A nanobody against 1,4-dihydroxy-2-naphthoyl-CoA hydrolase

The nanobody covers a patch of strands and loops on 1,4-dihydroxy-2-naphthoyl-CoA hydrolase from Bacteroidota, taking in the enzyme's amino terminus and the end of a helix. The surface mixes hydrophobic side chains with charged groups and exposed backbone.

Target sequence: MLNTSIPLEQLNAQSKNTLIEHLNIRYTEITESYIKGTMPVNPTTHQPLGLLHGGASAALAETLASVGANLTINPKTHYCVGLEINANHIKSVKDGIVTGIATPLHMGRTTQVWEIRISNEDNKLLCISRMTVAVMAKK

Starting nanobody: EVQLVESGGGLVQPGGSLRLSCVGSGRTSNIFSMGWYRQAPGQEPEFLARIIGLDNTFYADSVKGRFTISRDLAKSTVYLQMDYLKPEDTAVYYCNAGLLRSRDPAWGQGTQVTVSS

All structures and outcomes here are computed rather than measured, so each verdict is a prediction from a modeled interface. Numbering runs sequentially along each chain, without an antibody scheme. Swaps are always in the nanobody, and each trial is built on and compared with the best design so far.

1. F32R+R101N changes Phe32 in CDR1, which rests on the target's Pro104 and Met107, and Arg101 in CDR3, whose backbone hydrogen-bonds to that of the same proline. The variant scores far below the starting design. It has no reliable docked position. Putting a charge on a hydrophobic patch is a plausible cause, since asparagine could in principle keep the backbone bond, but the swaps are not separated.

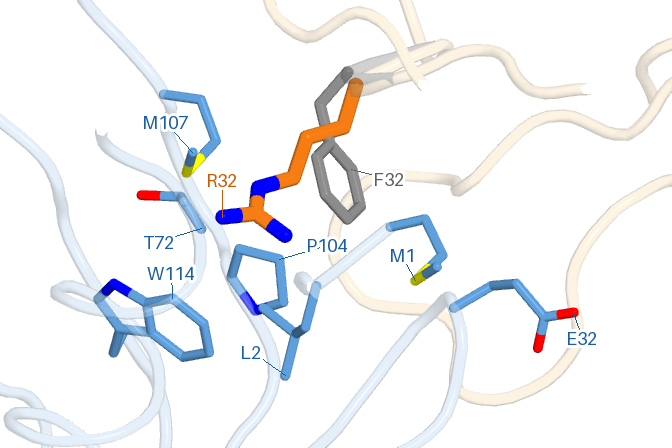
F32R, overlaid on the earlier pose near target Pro104 and Met107, with the old side chain gray, the new one orange and target residues blue, as in every close-up. In every panel, a dashed line is a polar contact in that particular model; only those that persist from model to model count as bonds in the text.

2. I52G+N56L alters CDR2, where Ile52 lies against the target's Met1, Leu2 and Thr72, while Asn56 hydrogen-bonds to the Thr72 backbone and touches Ile73. The pair is predicted to destabilize the complex severely, and no dependable arrangement emerges. Glycine removes a hydrophobic side chain and leucine cannot supply the hydrogen bond, so either could be responsible.

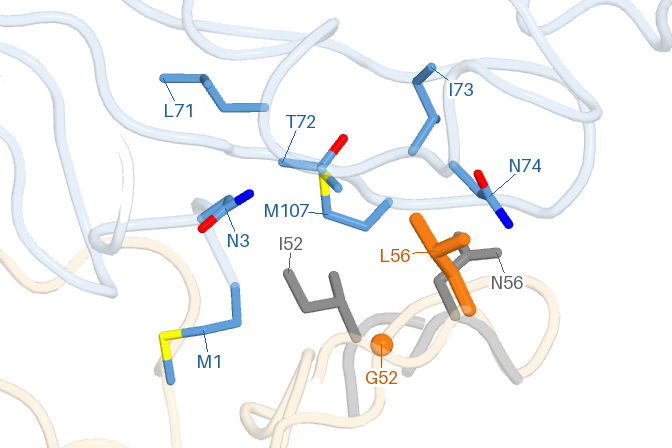
I52G+N56L beside target Met1, Thr72 and Ile73.

3. S33R replaces a small CDR1 serine that hydrogen-bonds to the backbone of the target's Met1. This design ranks far worse, with its placement on the enzyme uncertain. Arginine is probably too long for a position so close to the target's main chain, even with the acidic Glu32 of the target nearby.

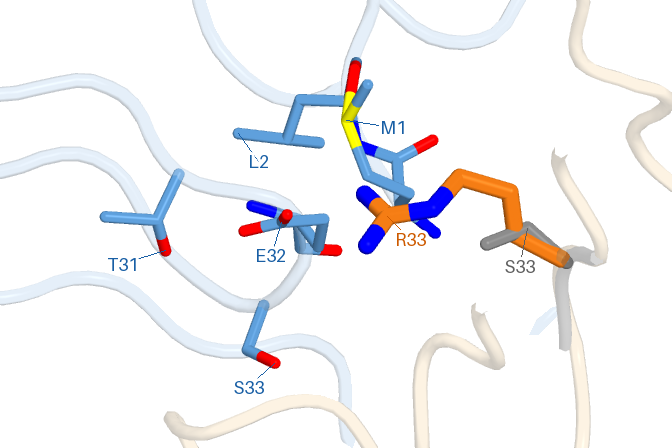
S33R, overlaid on the earlier pose near target Met1 and Glu32.

4. G98H+R103K acts on CDR3. Gly98 only grazes the target's Met1, Glu32 and Ser33, whereas Arg103 lies on its Tyr34 and Ile101. In the prediction the variant comes out far behind, lacking a well-defined binding mode. Histidine may crowd a tight spot, or lysine, though still positive, may be a poor substitute for arginine's flat guanidinium group beside an aromatic ring.

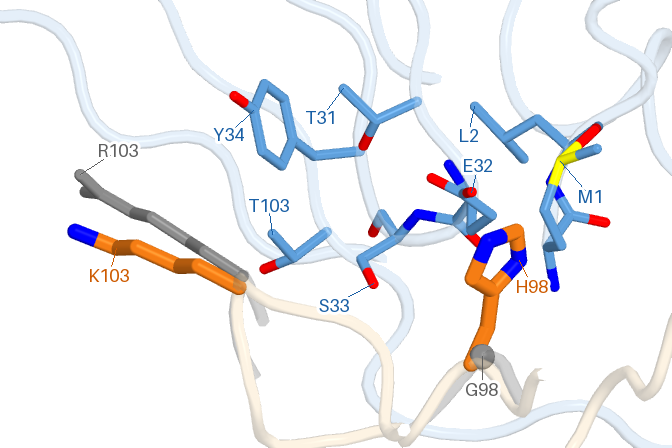
G98H+R103K, overlaid on the earlier pose near target Glu32, Ser33 and Tyr34.

5. L100T shortens the CDR3 leucine that spans the target's Pro104, Leu105, His106 and Met107. This single swap is predicted to diminish binding sharply, and the model no longer settles on a pose. Threonine is more polar and branches close to the backbone, so it probably cannot cover this largely hydrophobic stretch as leucine does.

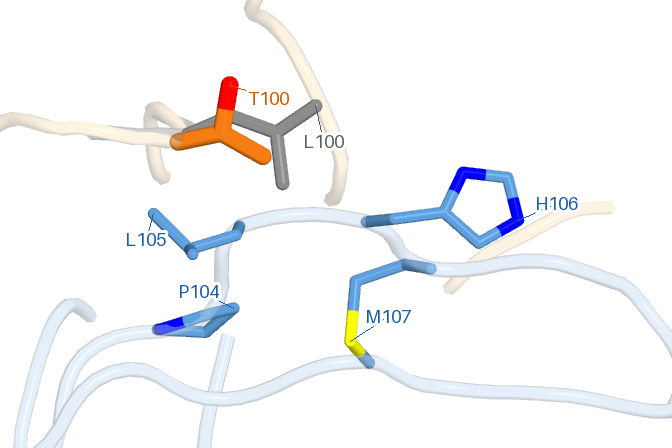
L100T beside the target stretch from Pro104 to Met107.

6. I52G+R103P strips the side chain that meets the target's Met1, Leu2 and Thr72, and puts proline in place of the arginine lying on its Tyr34 and Ile101. The result ranks far worse than the start, with no trustworthy docking. Packing is presumably lost in two separate places, and proline may also bend CDR3. Their individual costs cannot be read from this trial.

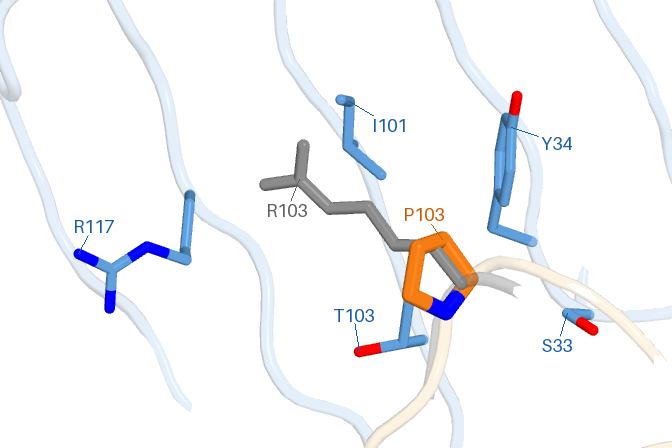
R103P, overlaid on the earlier pose near target Tyr34, Ile101 and Arg117.

7. N96L+S102P changes Asn96 at the base of CDR3, a hydrogen-bond partner of the target's Glu32, and Ser102, which just brushes the target's Ser33. A large destabilization of the complex is predicted, and the nanobody's position is unresolved. Leucine would leave the carboxylate short of a polar partner, while proline would restrict the loop right beside Arg101 and its backbone bond.

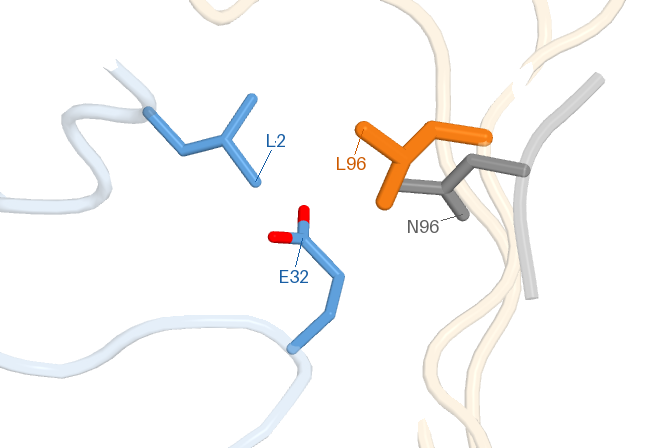
N96L near target Leu2 and Glu32.

8. L100Q+R103D makes the leucine on the target's Pro104 to Met107 stretch polar and reverses the charge of the arginine on its Tyr34 and Ile101. The variant scores far below the start and yields no credible complex. Glutamine may suit the hydrophobic patch poorly, and the short aspartate would offer little of arginine's packing surface. Neither swap can be singled out.

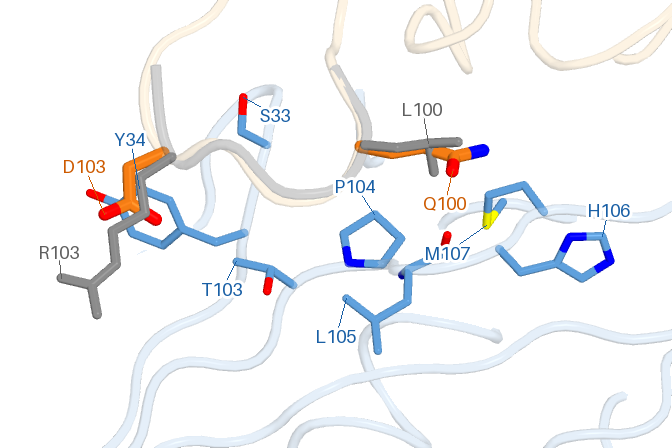
L100Q+R103D, overlaid on the earlier pose near target Tyr34 and Pro104 to Met107.

9. F32P removes the CDR1 aromatic ring from the target's Pro104 and Met107, with nothing else changed. It comes out far behind in the prediction, without a reliable pose. Proline is nonpolar, but it has much less reach than phenylalanine and constrains the backbone, so lost packing and a distorted loop are both likely contributors.

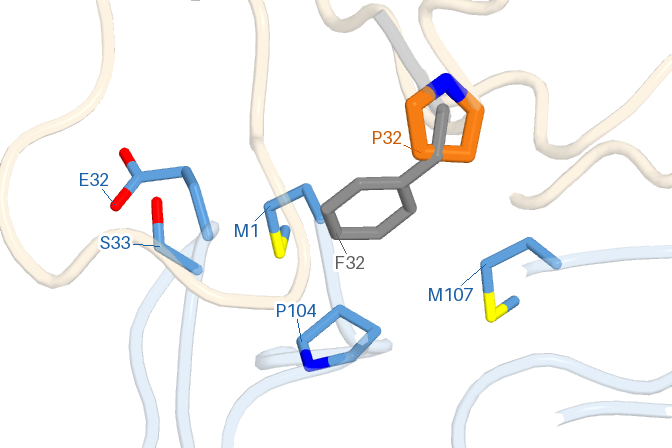
F32P, overlaid on the earlier pose near target Met1, Pro104 and Met107.

10. S33G takes away the serine side chain that hydrogen-bonds to the backbone of the target's Met1. The design scores above the start and becomes the best design so far. Gly33 makes only glancing contact with Met1, and the interface shifts around it. The nanobody's Tyr37 now packs against the target's Glu32 as well as hydrogen-bonding to it, while Ile52 leaves target Leu2, Phe58 leaves target Asn3, and Pro105 leaves target Glu32. Extra room or backbone freedom may allow a better seating that outweighs the lost bond.

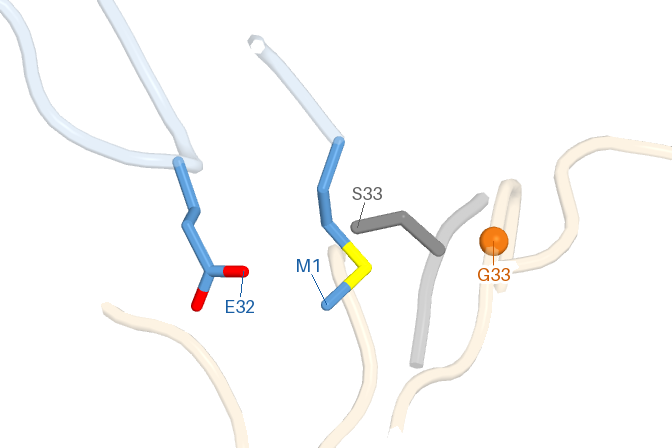
S33G beside target Met1 and Glu32.

11. F32L+F58A trims two aromatic side chains. In the Gly33 design, Phe32 sits on the target's Met1, Pro104 and Met107, and Phe58 in CDR2 covers its Thr72, Ile73 and Asn74. Predicted binding is greatly diminished, and the docking becomes uncertain. Both replacements are hydrophobic but smaller, which suggests that size or shape matters in at least one of these positions.

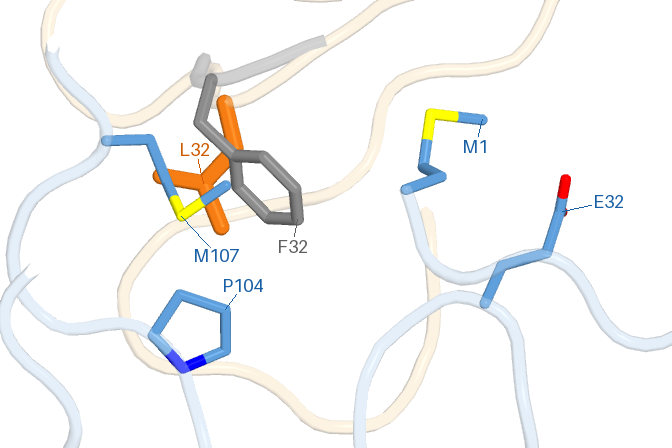
F32L, overlaid on the earlier pose near target Met1, Pro104 and Met107.

12. N56G+R103P removes the asparagine bonded to the backbone of the target's Thr72, together with the arginine that lies on its Tyr34 and Ile101, close to the like-charged Arg117. The variant ranks far worse than the best design so far. Gly56 has no lasting contact, and Pro103 keeps Tyr34 but loses Ile101. The nanobody's Leu54 picks up target Arg109 and its Asn96 picks up target Met1. Those gains, and any relief from charge repulsion, apparently fail to repay the lost bond and packing.

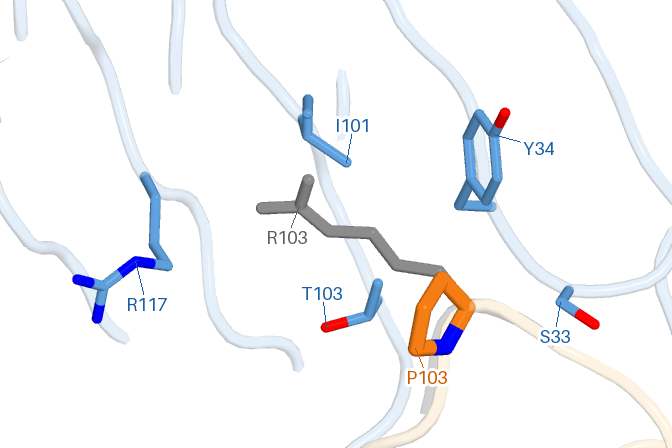
R103P beside target Tyr34, Ile101 and Arg117.

13. G33F puts a large ring where glycine only skims the target's Met1. It comes out behind in the prediction. Phe33 packs on the target's Glu32, as does the nanobody's Arg50, while Asn56 regains target Ile73 and Arg103 moves away from target Arg117. These changes look helpful and do not readily explain the result. A ring against a carboxylate may be a poor match, and the outcome agrees with a preference for little bulk here.

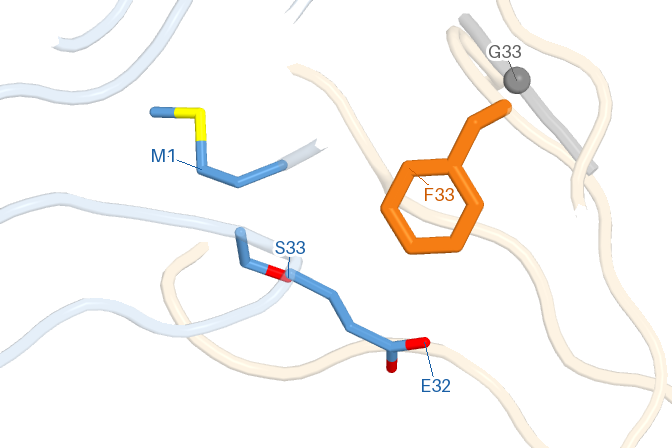
G33F near target Met1, Glu32 and Ser33.

14. D55K reverses the charge of a CDR2 aspartate that has no persistent contact with the target. The swap is predicted to destabilize the complex. Lys55 finds no steady partner either, so direct contacts offer no explanation. Longer-range repulsion from the target's Arg109, or a change in the loop's preferred shape, is possible.

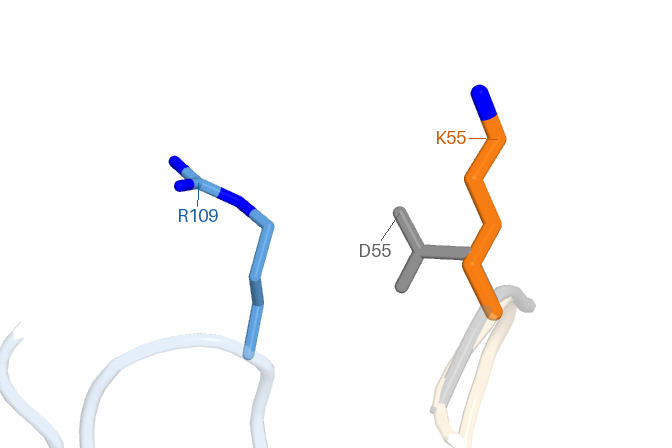
D55K with target Arg109.

15. L100I exchanges leucine for its isomer at a position that now rests on the target's Pro104, Leu105 and His106. The variant scores far below the best design so far. Ile100 holds on to Leu105 but loses Pro104 and His106. Since size and hydrophobicity are essentially unchanged, shape is the likely cause: isoleucine, like the threonine tried earlier, branches next to the backbone, whereas leucine branches one carbon farther out.

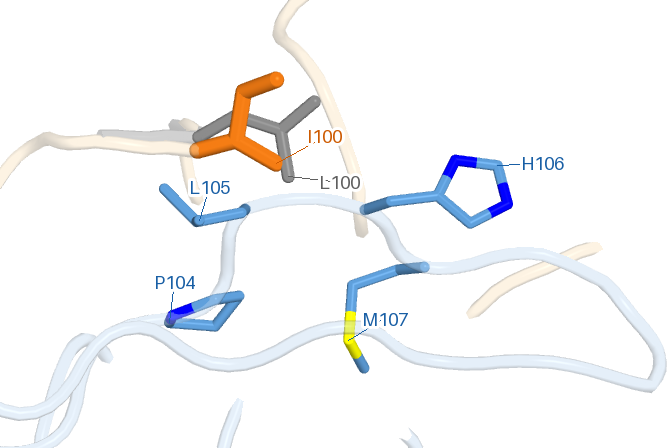
L100I beside target Pro104, Leu105, His106 and Met107.

16. L54Y+D104E changes Leu54 in CDR2, which has no stable target contact, and Asp104 in CDR3, which lightly touches the target's Ser33. The pair is predicted to boost binding, and both swaps are carried forward with Gly33. Tyr54 just reaches the target's Arg109, and Glu104 keeps the faint contact with Ser33. An aromatic ring can interact favorably with arginine, but such marginal contacts explain little, and neither swap can take the credit alone.

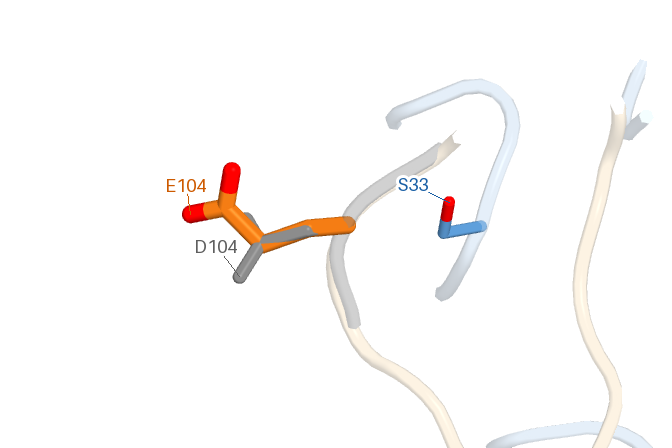
D104E near target Ser33.

17. G33F+G35S adds side chains to two CDR1 glycines, each in fleeting contact with the target's Met1. This variant ranks far worse than the design from trial 16. Phe33 again lies on the target's Glu32, Ser35 has no steady contact, and the nanobody's Arg50 gains a hydrogen bond to the backbone of target Leu2. Bulk at position 33 is again a likely liability. The drop exceeds that for G33F alone, but the parent design differs too, so the serine's share is uncertain.

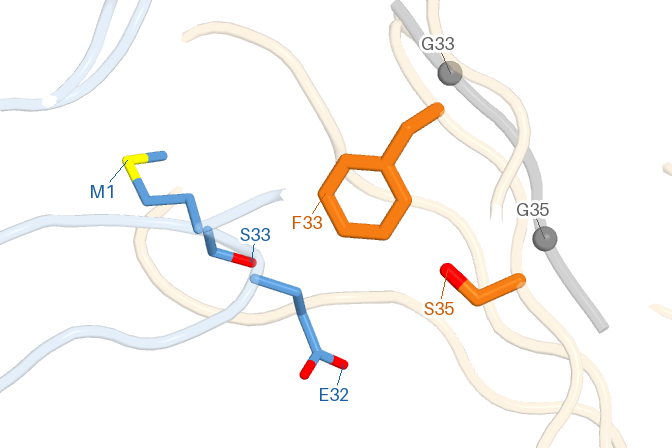
G33F+G35S near target Met1, Glu32 and Ser33.

The best design overall is the one from trial 16, carrying S33G+L54Y+D104E. It scores far above the starting nanobody, and its interface is predicted with confidence.

Final nanobody: EVQLVESGGGLVQPGGSLRLSCVGSGRTSNIFGMGWYRQAPGQEPEFLARIIGYDNTFYADSVKGRFTISRDLAKSTVYLQMDYLKPEDTAVYYCNAGLLRSREPAWGQGTQVTVSS

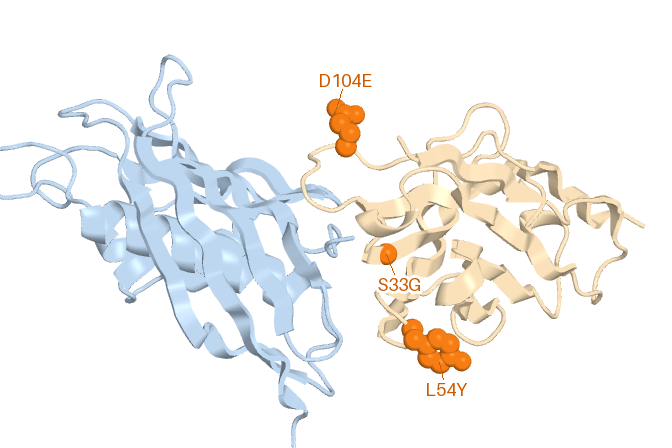
The whole final complex, with the target pale blue, the nanobody pale orange and the side chains that differ from the start as orange spheres.

The predictions favor well-shaped hydrophobic cover for the target's Pro104 to Met107 stretch and its amino terminus. The clearest requirements are leucine at nanobody position 100, where even isoleucine falls far short, and phenylalanine at 32, lying on target Met1, Pro104 and Met107. The nanobody's Arg101 adds a backbone hydrogen bond to target Pro104 and packs on Leu105, while its Ile52 bridges target Met1 and Thr72.

Around this packing, the favored design gives the target's Glu32 polar partners: hydrogen bonds from nanobody Tyr37 and Asn96, and a salt bridge from Arg50. The nanobody's Asn56 bonds to the target's Thr72 backbone, and its long Arg103 lies on target Tyr34 and Ile101 despite the nearby Arg117. Positions 52, 56, 96, 101 and 103 were changed only in pairs, and 37 and 50 not at all, so their individual importance is inferred.

The predictions also favor glycine at nanobody position 33, even at the price of a hydrogen bond, and Tyr54 with Glu104 as a pair at the rim. They argue against bulky side chains at 33, lysine at 55, proline at 32, and polar or beta-branched residues at 100.